Supplementary note: computed substitutions in a 67-residue minibinder against a clostridial universal stress protein

The target was a universal stress protein from Clostridia, possibly one domain of a longer protein. Proteins of this family are widespread in bacteria and are often induced under stress.

Target sequence: MITEKKEKILVLATAQRNALRLIDYGFSIALANDGELHILHIQKGNSVFDGRHTLKRLQELIDYGSRLGACIHVQCDMDVARCIGSFVEKEEITRVVMGESGQEENEKALSECDRILEVIPEEVRLHVVAREEVQLQRMIV

Starting minibinder sequence: SEEEFDEELVQIVAKLLKNQMDNQVIEFLNTMSESEKEYLFKLFEKQDFSEELRERFKKLYEESLSQ

This is the structural model for those sequences.
């Protein structure tokens, strides 16, 4: 009798319009591997009360993710990449799902994406979901 | 507005509790100061939630203060 190896899939979701597509992708991986689905939402700041942003999209993420059996995690940090790296190690995440960056392609957004890629351990499999599915299919094949 | 945000925040907590994500509620509370937690606790108690839900949140709130 060998203890089963559990896949833990983490979807990096901000409360943005593309988040549900990322959750669907993560769910398909979790289902295919009999794994756990985790959704991480990070509010940039020292506390959730800094700036008092709307939470409506976070409520949608929780509703949608919970219907798929996901655990929804909400954290705050001034350093988003560090927060992700710490979470991945603490929760023993095996796969990370994130969206392709560069919607505005400003230097800060691109730098943040690079930092996120740097903090994910090499043994953790990274899935980058392209804005166009055609690109993703070519990369996989 | 602040009132809309604060109401949304209470609903987030209630939603997590209803989905049996008590550990995630503690994680969420840990993003807040003690005064912010106390404010949220008082706001949560003002809502028309079940006694069971109120007791569960109170336990998690108190647990978060011991960290």

The site on the target combined a loop (N46 to F49 and R52 to L55), a helix (K56 to S66, with E91 on another helix) and a strand (C71 to C76). It therefore offered greasy surface at V48, F49, L55, I62, I72 and V74, next to polar or charged groups at S47, R52, T54, D63, S66 and H73. In the starting design, binder helix 1 ran along the loop and helix, helix 2 faced the strand, and helix 3 reached target S47 and F49. Structures and binding changes alike came from a computational model that scored predicted interfaces; nothing was measured.

Variant 1 carried E2W/K15N/E27S, and was predicted to bind much worse than the starting design, which was kept. Binder E2 had formed a salt bridge with target R52, K15 had done the same with D63, and E27 had hydrogen-bonded to H73. The model found no reliable placement for the variant, so its new contacts could not be read. All three substitutions removed a charge that had faced a polar or charged partner, which may have contributed, but their effects could not be separated.

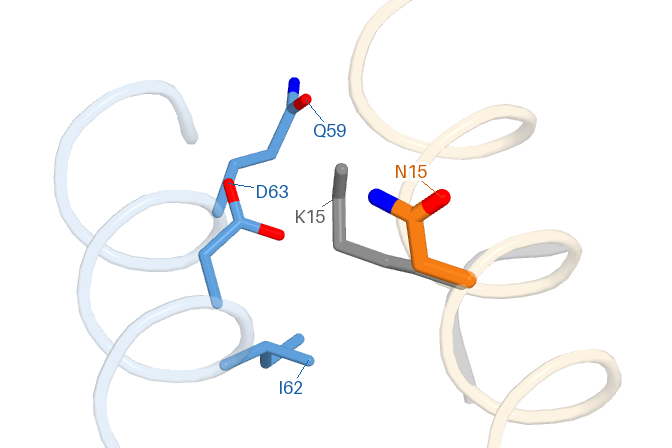
Close-up of K15N, laid onto the earlier design's pose, with the old side chain gray, the new one orange and target residues Q59, I62 and D63 blue. Dashes in these pictures mark polar contacts in a single prediction; some don't hold up in repeat predictions, and the text doesn't count them.

Variant 2 combined F5Y/N23K/E51D. It was predicted to bind better and became the best design so far. On helix 1, F5 had packed against target V48, F49, R52, H53 and L55. Y5 kept most of that packing, touched G51, and added hydrogen bonds to Q43 and to the backbone of V48. Positions 23 and 51 had no steady target contact before or after. The tyrosine hydroxyl probably helped by adding polar contacts to an aromatic ring, although no variant tested F5Y alone.

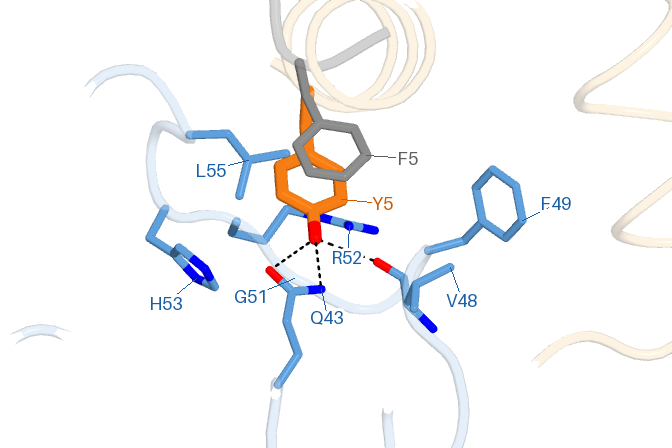
Close-up of F5Y with target residues Q43, V48, F49, G51, R52, H53 and L55.

Variant 3 tested Q11N on helix 1. It was predicted to be tolerated, with binding about the same, and the best design so far was retained. Both Q11 and the shorter N11 only grazed target Q59. Elsewhere, Y5 lost its contacts with Q43 and G51, and E8 lost its hydrogen bond to T54, while E27 gained packing on H73 and T31 gained packing on V74 and C76. These mixed shifts fit a neutral result.

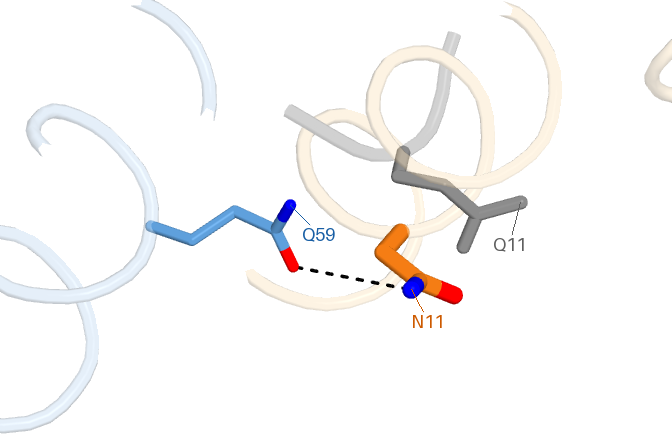
Close-up of Q11N beside target residue Q59.

Variant 4 introduced L16D/E27R/F28K, and was predicted to destabilize the complex severely; it was not carried forward. L16 had packed on target I62 and I72, and F28 on V48 and V74, while E27 had hydrogen-bonded to H73. No dependable pose emerged for the variant. Two of the changes set charged side chains against greasy target surface, a likely source of trouble, but the trial could not apportion the loss.

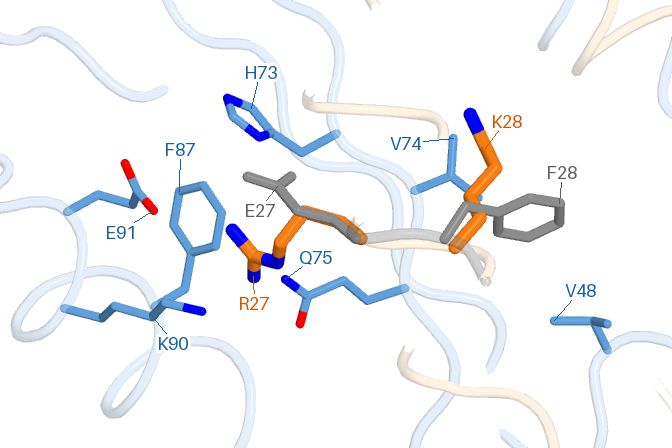
Close-up of E27R and F28K, laid onto the earlier design's pose, with target residues V48, H73, V74, Q75, F87, K90 and E91.

Variant 5 joined E8Q/K15Y/F28W. The combination was predicted to be highly damaging, and the best design so far stood. E8 had hydrogen-bonded to target T54 and to the backbone of L55, K15 had paired with D63, and F28 had packed on V48 and V74. The model could not place the variant with any certainty. Losing the charge of K15 opposite D63 may have hurt, but the roles of E8Q and the bulkier F28W remained unresolved.

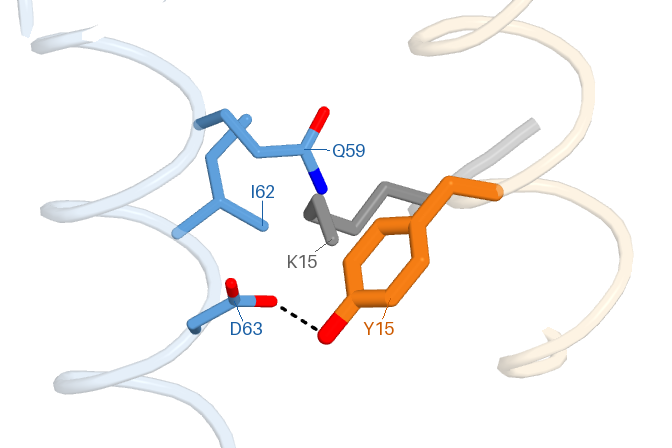
Close-up of K15Y with target residues Q59, I62 and D63.

Variant 6 made the single substitution E8D, which was predicted to bind worse and was set aside. The shorter acid kept its packing on target L55 and gained a salt bridge with K56 and a hydrogen bond to Q59. It gave up its bonds to T54 and to the L55 backbone, and Y5 lost its hydrogen bonds and its packing on F49. The reduced length probably explains the exchange of partners at position 8, and the new salt bridge evidently did not compensate.

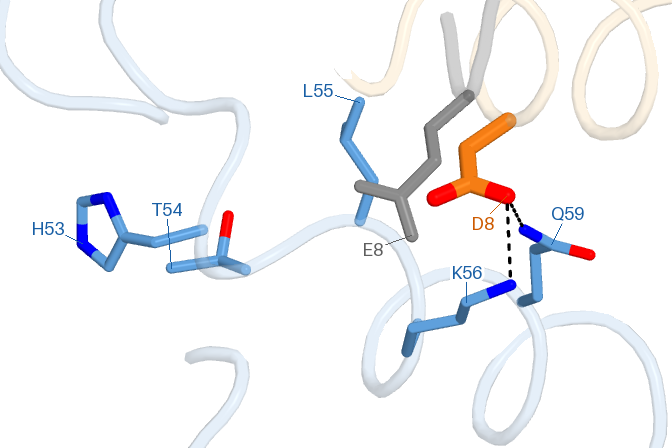
Close-up of E8D with target residues H53, T54, L55, K56 and Q59.

Variant 7 replaced a loop methionine, M32K. The complex was predicted to be strongly destabilized, so the substitution was dropped. M32 had packed on target V48 and F49, two hydrophobic residues. With lysine in its place the model no longer reached a trustworthy pose, perhaps because a positive charge suited that greasy patch poorly.

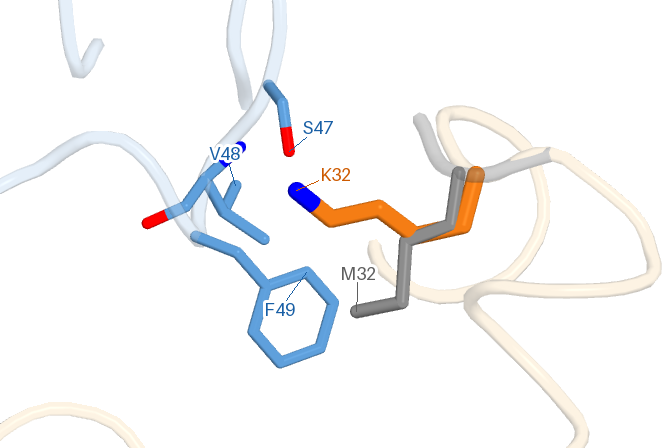
Close-up of M32K, laid onto the earlier design's pose, with target residues S47, V48 and F49.

Variant 8 held only E27Q, and it was predicted to bind much worse; the best design so far was unchanged. E27, on helix 2, had hydrogen-bonded to target H73 despite lying near the like-charged E91. Glutamine is similar in size but neutral, so the negative charge itself probably mattered. The contacts did not fully explain so large a loss, since relieving the repulsion from E91 might have been expected to help, and the variant gave no firm pose to inspect.

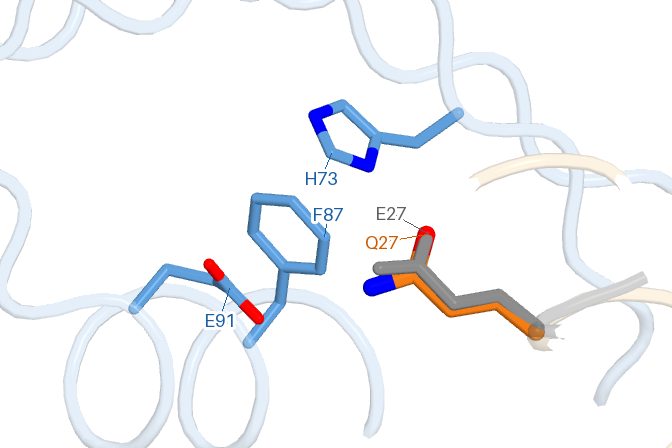
Close-up of E27Q, laid onto the earlier design's pose, with target residues H73, F87 and E91.

Variant 9 brought together E8R/I12Y/F28H. It was predicted to be severely damaging and was rejected. E8 had bonded to target T54 and the L55 backbone, I12 had packed on L55, L58, Q59 and I62, and F28 had covered V48 and V74. Once again the modelled interface was too uncertain to read. Exchanging two hydrophobic side chains for more polar ones may have weakened the packing, but no single substitution could be blamed.

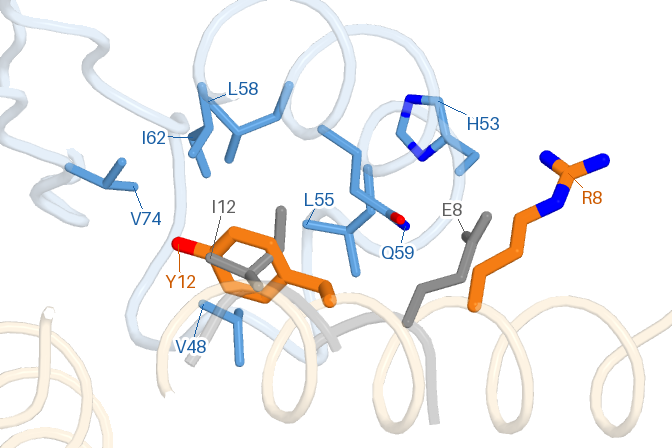
Close-up of E8R and I12Y with target residues V48, H53, L55, L58, Q59, I62 and V74.

Variant 10 changed the loop between helices 1 and 2 with M21Q. This was predicted to be advantageous, and it became the best design so far. M21 had packed on target S66, C71 and I72. Q21 instead hydrogen-bonded to S66 and to the backbone of A70 and I72. T31 also gained a backbone hydrogen bond with V48, while Y5 and L9 lost minor contacts. A polar side chain probably suited this edge because it could satisfy polar groups that methionine could not.

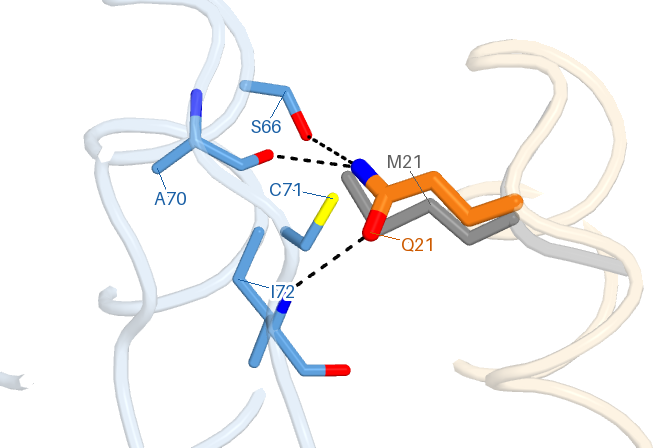
Close-up of M21Q with target residues S66, A70, C71 and I72.

Variant 11 returned to Q11N, now alongside Q21. This time it was predicted to bind worse, and it was not kept. The residue still made only slight contact with target Q59. The visible losses lay elsewhere: Y5 no longer packed on F49, and E8 no longer touched T54. Position 11's own contacts did not explain the result.

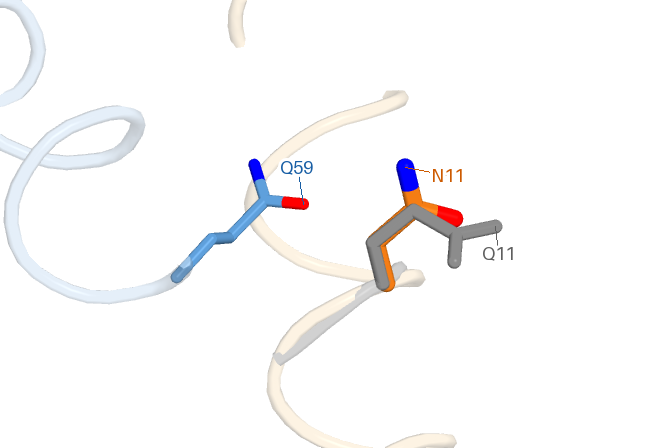
Close-up of Q11N, in the design carrying Q21, beside target residue Q59.

Variant 12 tested Y5L, which was predicted to bind worse, leaving the best design so far in place. Y5 had hydrogen-bonded to the backbone of target V48 and packed on F49, R52, H53 and L55; L5 touched only R52 and L55. E8 also lost its bonds to T54 and the L55 backbone. Leucine is hydrophobic but has neither ring nor hydroxyl, which likely accounts for the thinner contact.

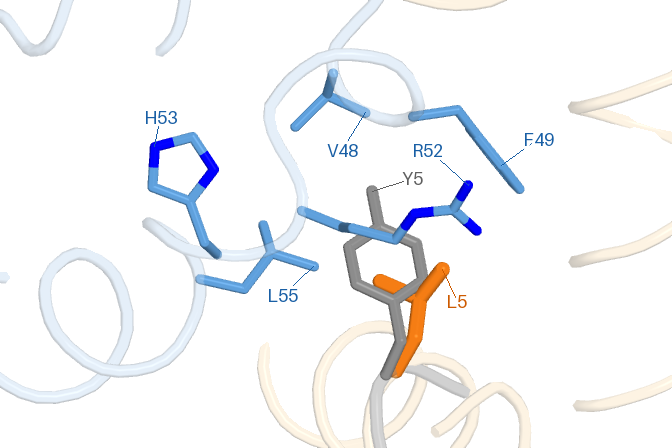
Close-up of Y5L with target residues V48, F49, R52, H53 and L55.

Variant 13 placed isoleucine on helix 3, E36I. The change was predicted to destabilize the complex strongly and was discarded. E36 had hydrogen-bonded to target S47 while packing on F49; I36 kept only the packing. Isoleucine's side chain cannot hydrogen-bond, so S47 probably lost a needed partner. Contacts gained by N19 and Q21 did not offset this.

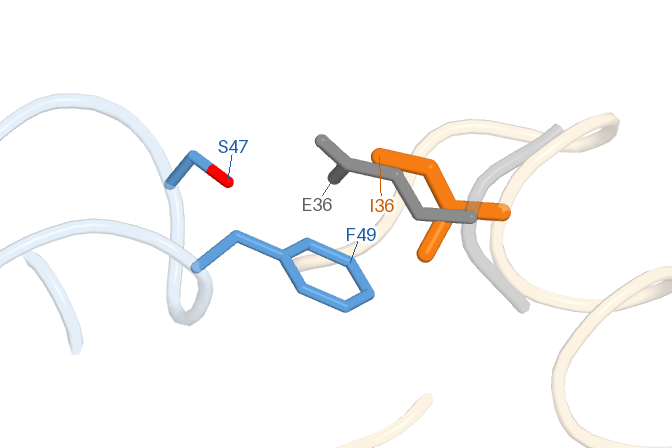
Close-up of E36I with target residues S47 and F49.

Variant 14 combined E8D/Q11N/L40F and was predicted to bind much worse; the best design so far remained. D8 kept its bond to the L55 backbone and gained one to Q59, but lost contact with target T54 and K56. F40 newly packed on F49, while N11 changed little. Y5 lost R52 and H53, and L16 lost I62. The added aromatic contact evidently did not rescue the set, whose separate effects were not resolved.

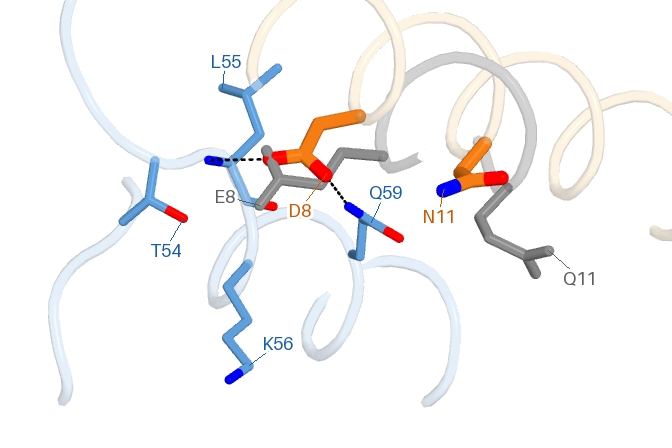
Close-up of E8D and Q11N with target residues T54, L55, K56 and Q59.

Variant 15 was E27F, predicted to be severely damaging and not adopted. E27 had bonded to and packed on target H73; F27 packed on Q75 instead. E8 also lost its bonds to T54 and the L55 backbone. An aromatic side chain offers neither the charge nor the hydrogen bond of glutamate, a likely reason for the loss.

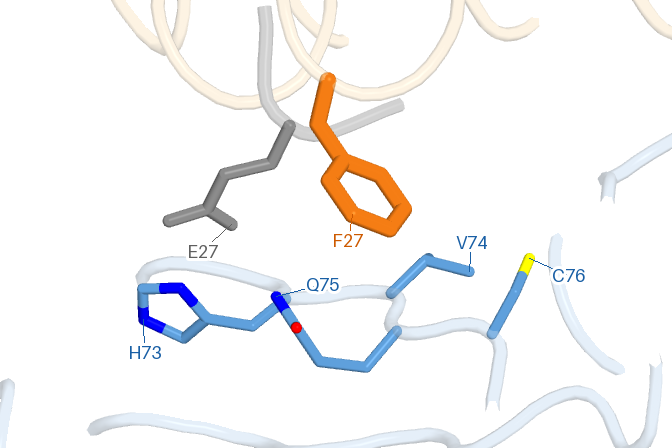
Close-up of E27F with target residues H73, V74, Q75 and C76.

Variant 16 reversed the charge on helix 3 with E36K. It was predicted to bind much worse, and the substitution was abandoned. K36 still packed on target F49 but made no hydrogen bond to S47, and Y5 and E8 lost polar contacts as well. As packing on F49 persisted, the missing bond to S47 was the more likely cause.

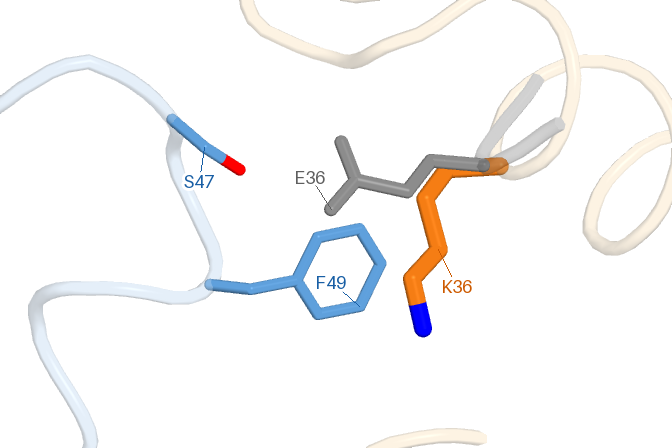
Close-up of E36K with target residues S47 and F49.

The best design overall was therefore the one from variant 10, carrying F5Y/N23K/E51D and M21Q. It was predicted to bind much better than the starting design, through a confidently modelled interface.

Final minibinder sequence: SEEEYDEELVQIVAKLLKNQQDKQVIEFLNTMSESEKEYLFKLFEKQDFSDELRERFKKLYEESLSQ

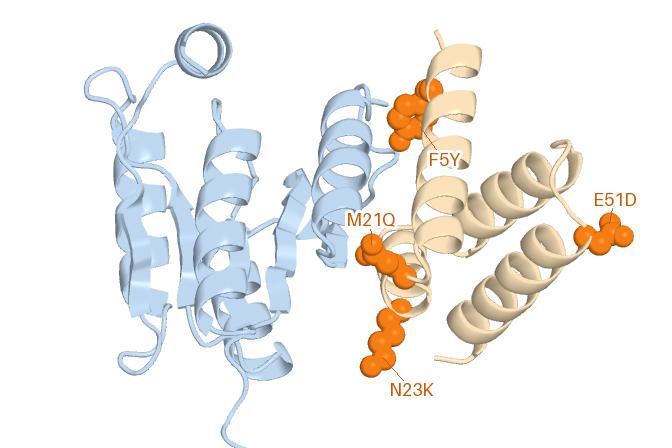
The whole final complex, with the target pale blue, the binder pale orange and the side chains that differ from the start shown as orange spheres.

Taken together, the predictions favored a binder that matched each part of this mixed surface in kind. Position 5 favored an aromatic ring with a hydroxyl against target F49, H53 and the V48 backbone; leucine was weaker. Position 21 favored a polar side chain able to reach S66 and the nearby backbone. Glutamate was favored at position 27, facing H73, and at position 36, facing S47, where every replacement tried alone was much worse. At position 8 glutamate was preferred over the shorter aspartate near T54 and L55. M32 favored staying hydrophobic over V48 and F49, and lysine there was best avoided. Keeping I12, L16 and F28 greasy and K15 positive opposite D63 was consistent with the results, but those positions, like E2, were changed only in combinations, so the advice is tentative. Position 11 offered little to gain: asparagine was neutral in one background and worse in another. The broader lesson was that new contacts did not guarantee better predicted binding when established ones were lost.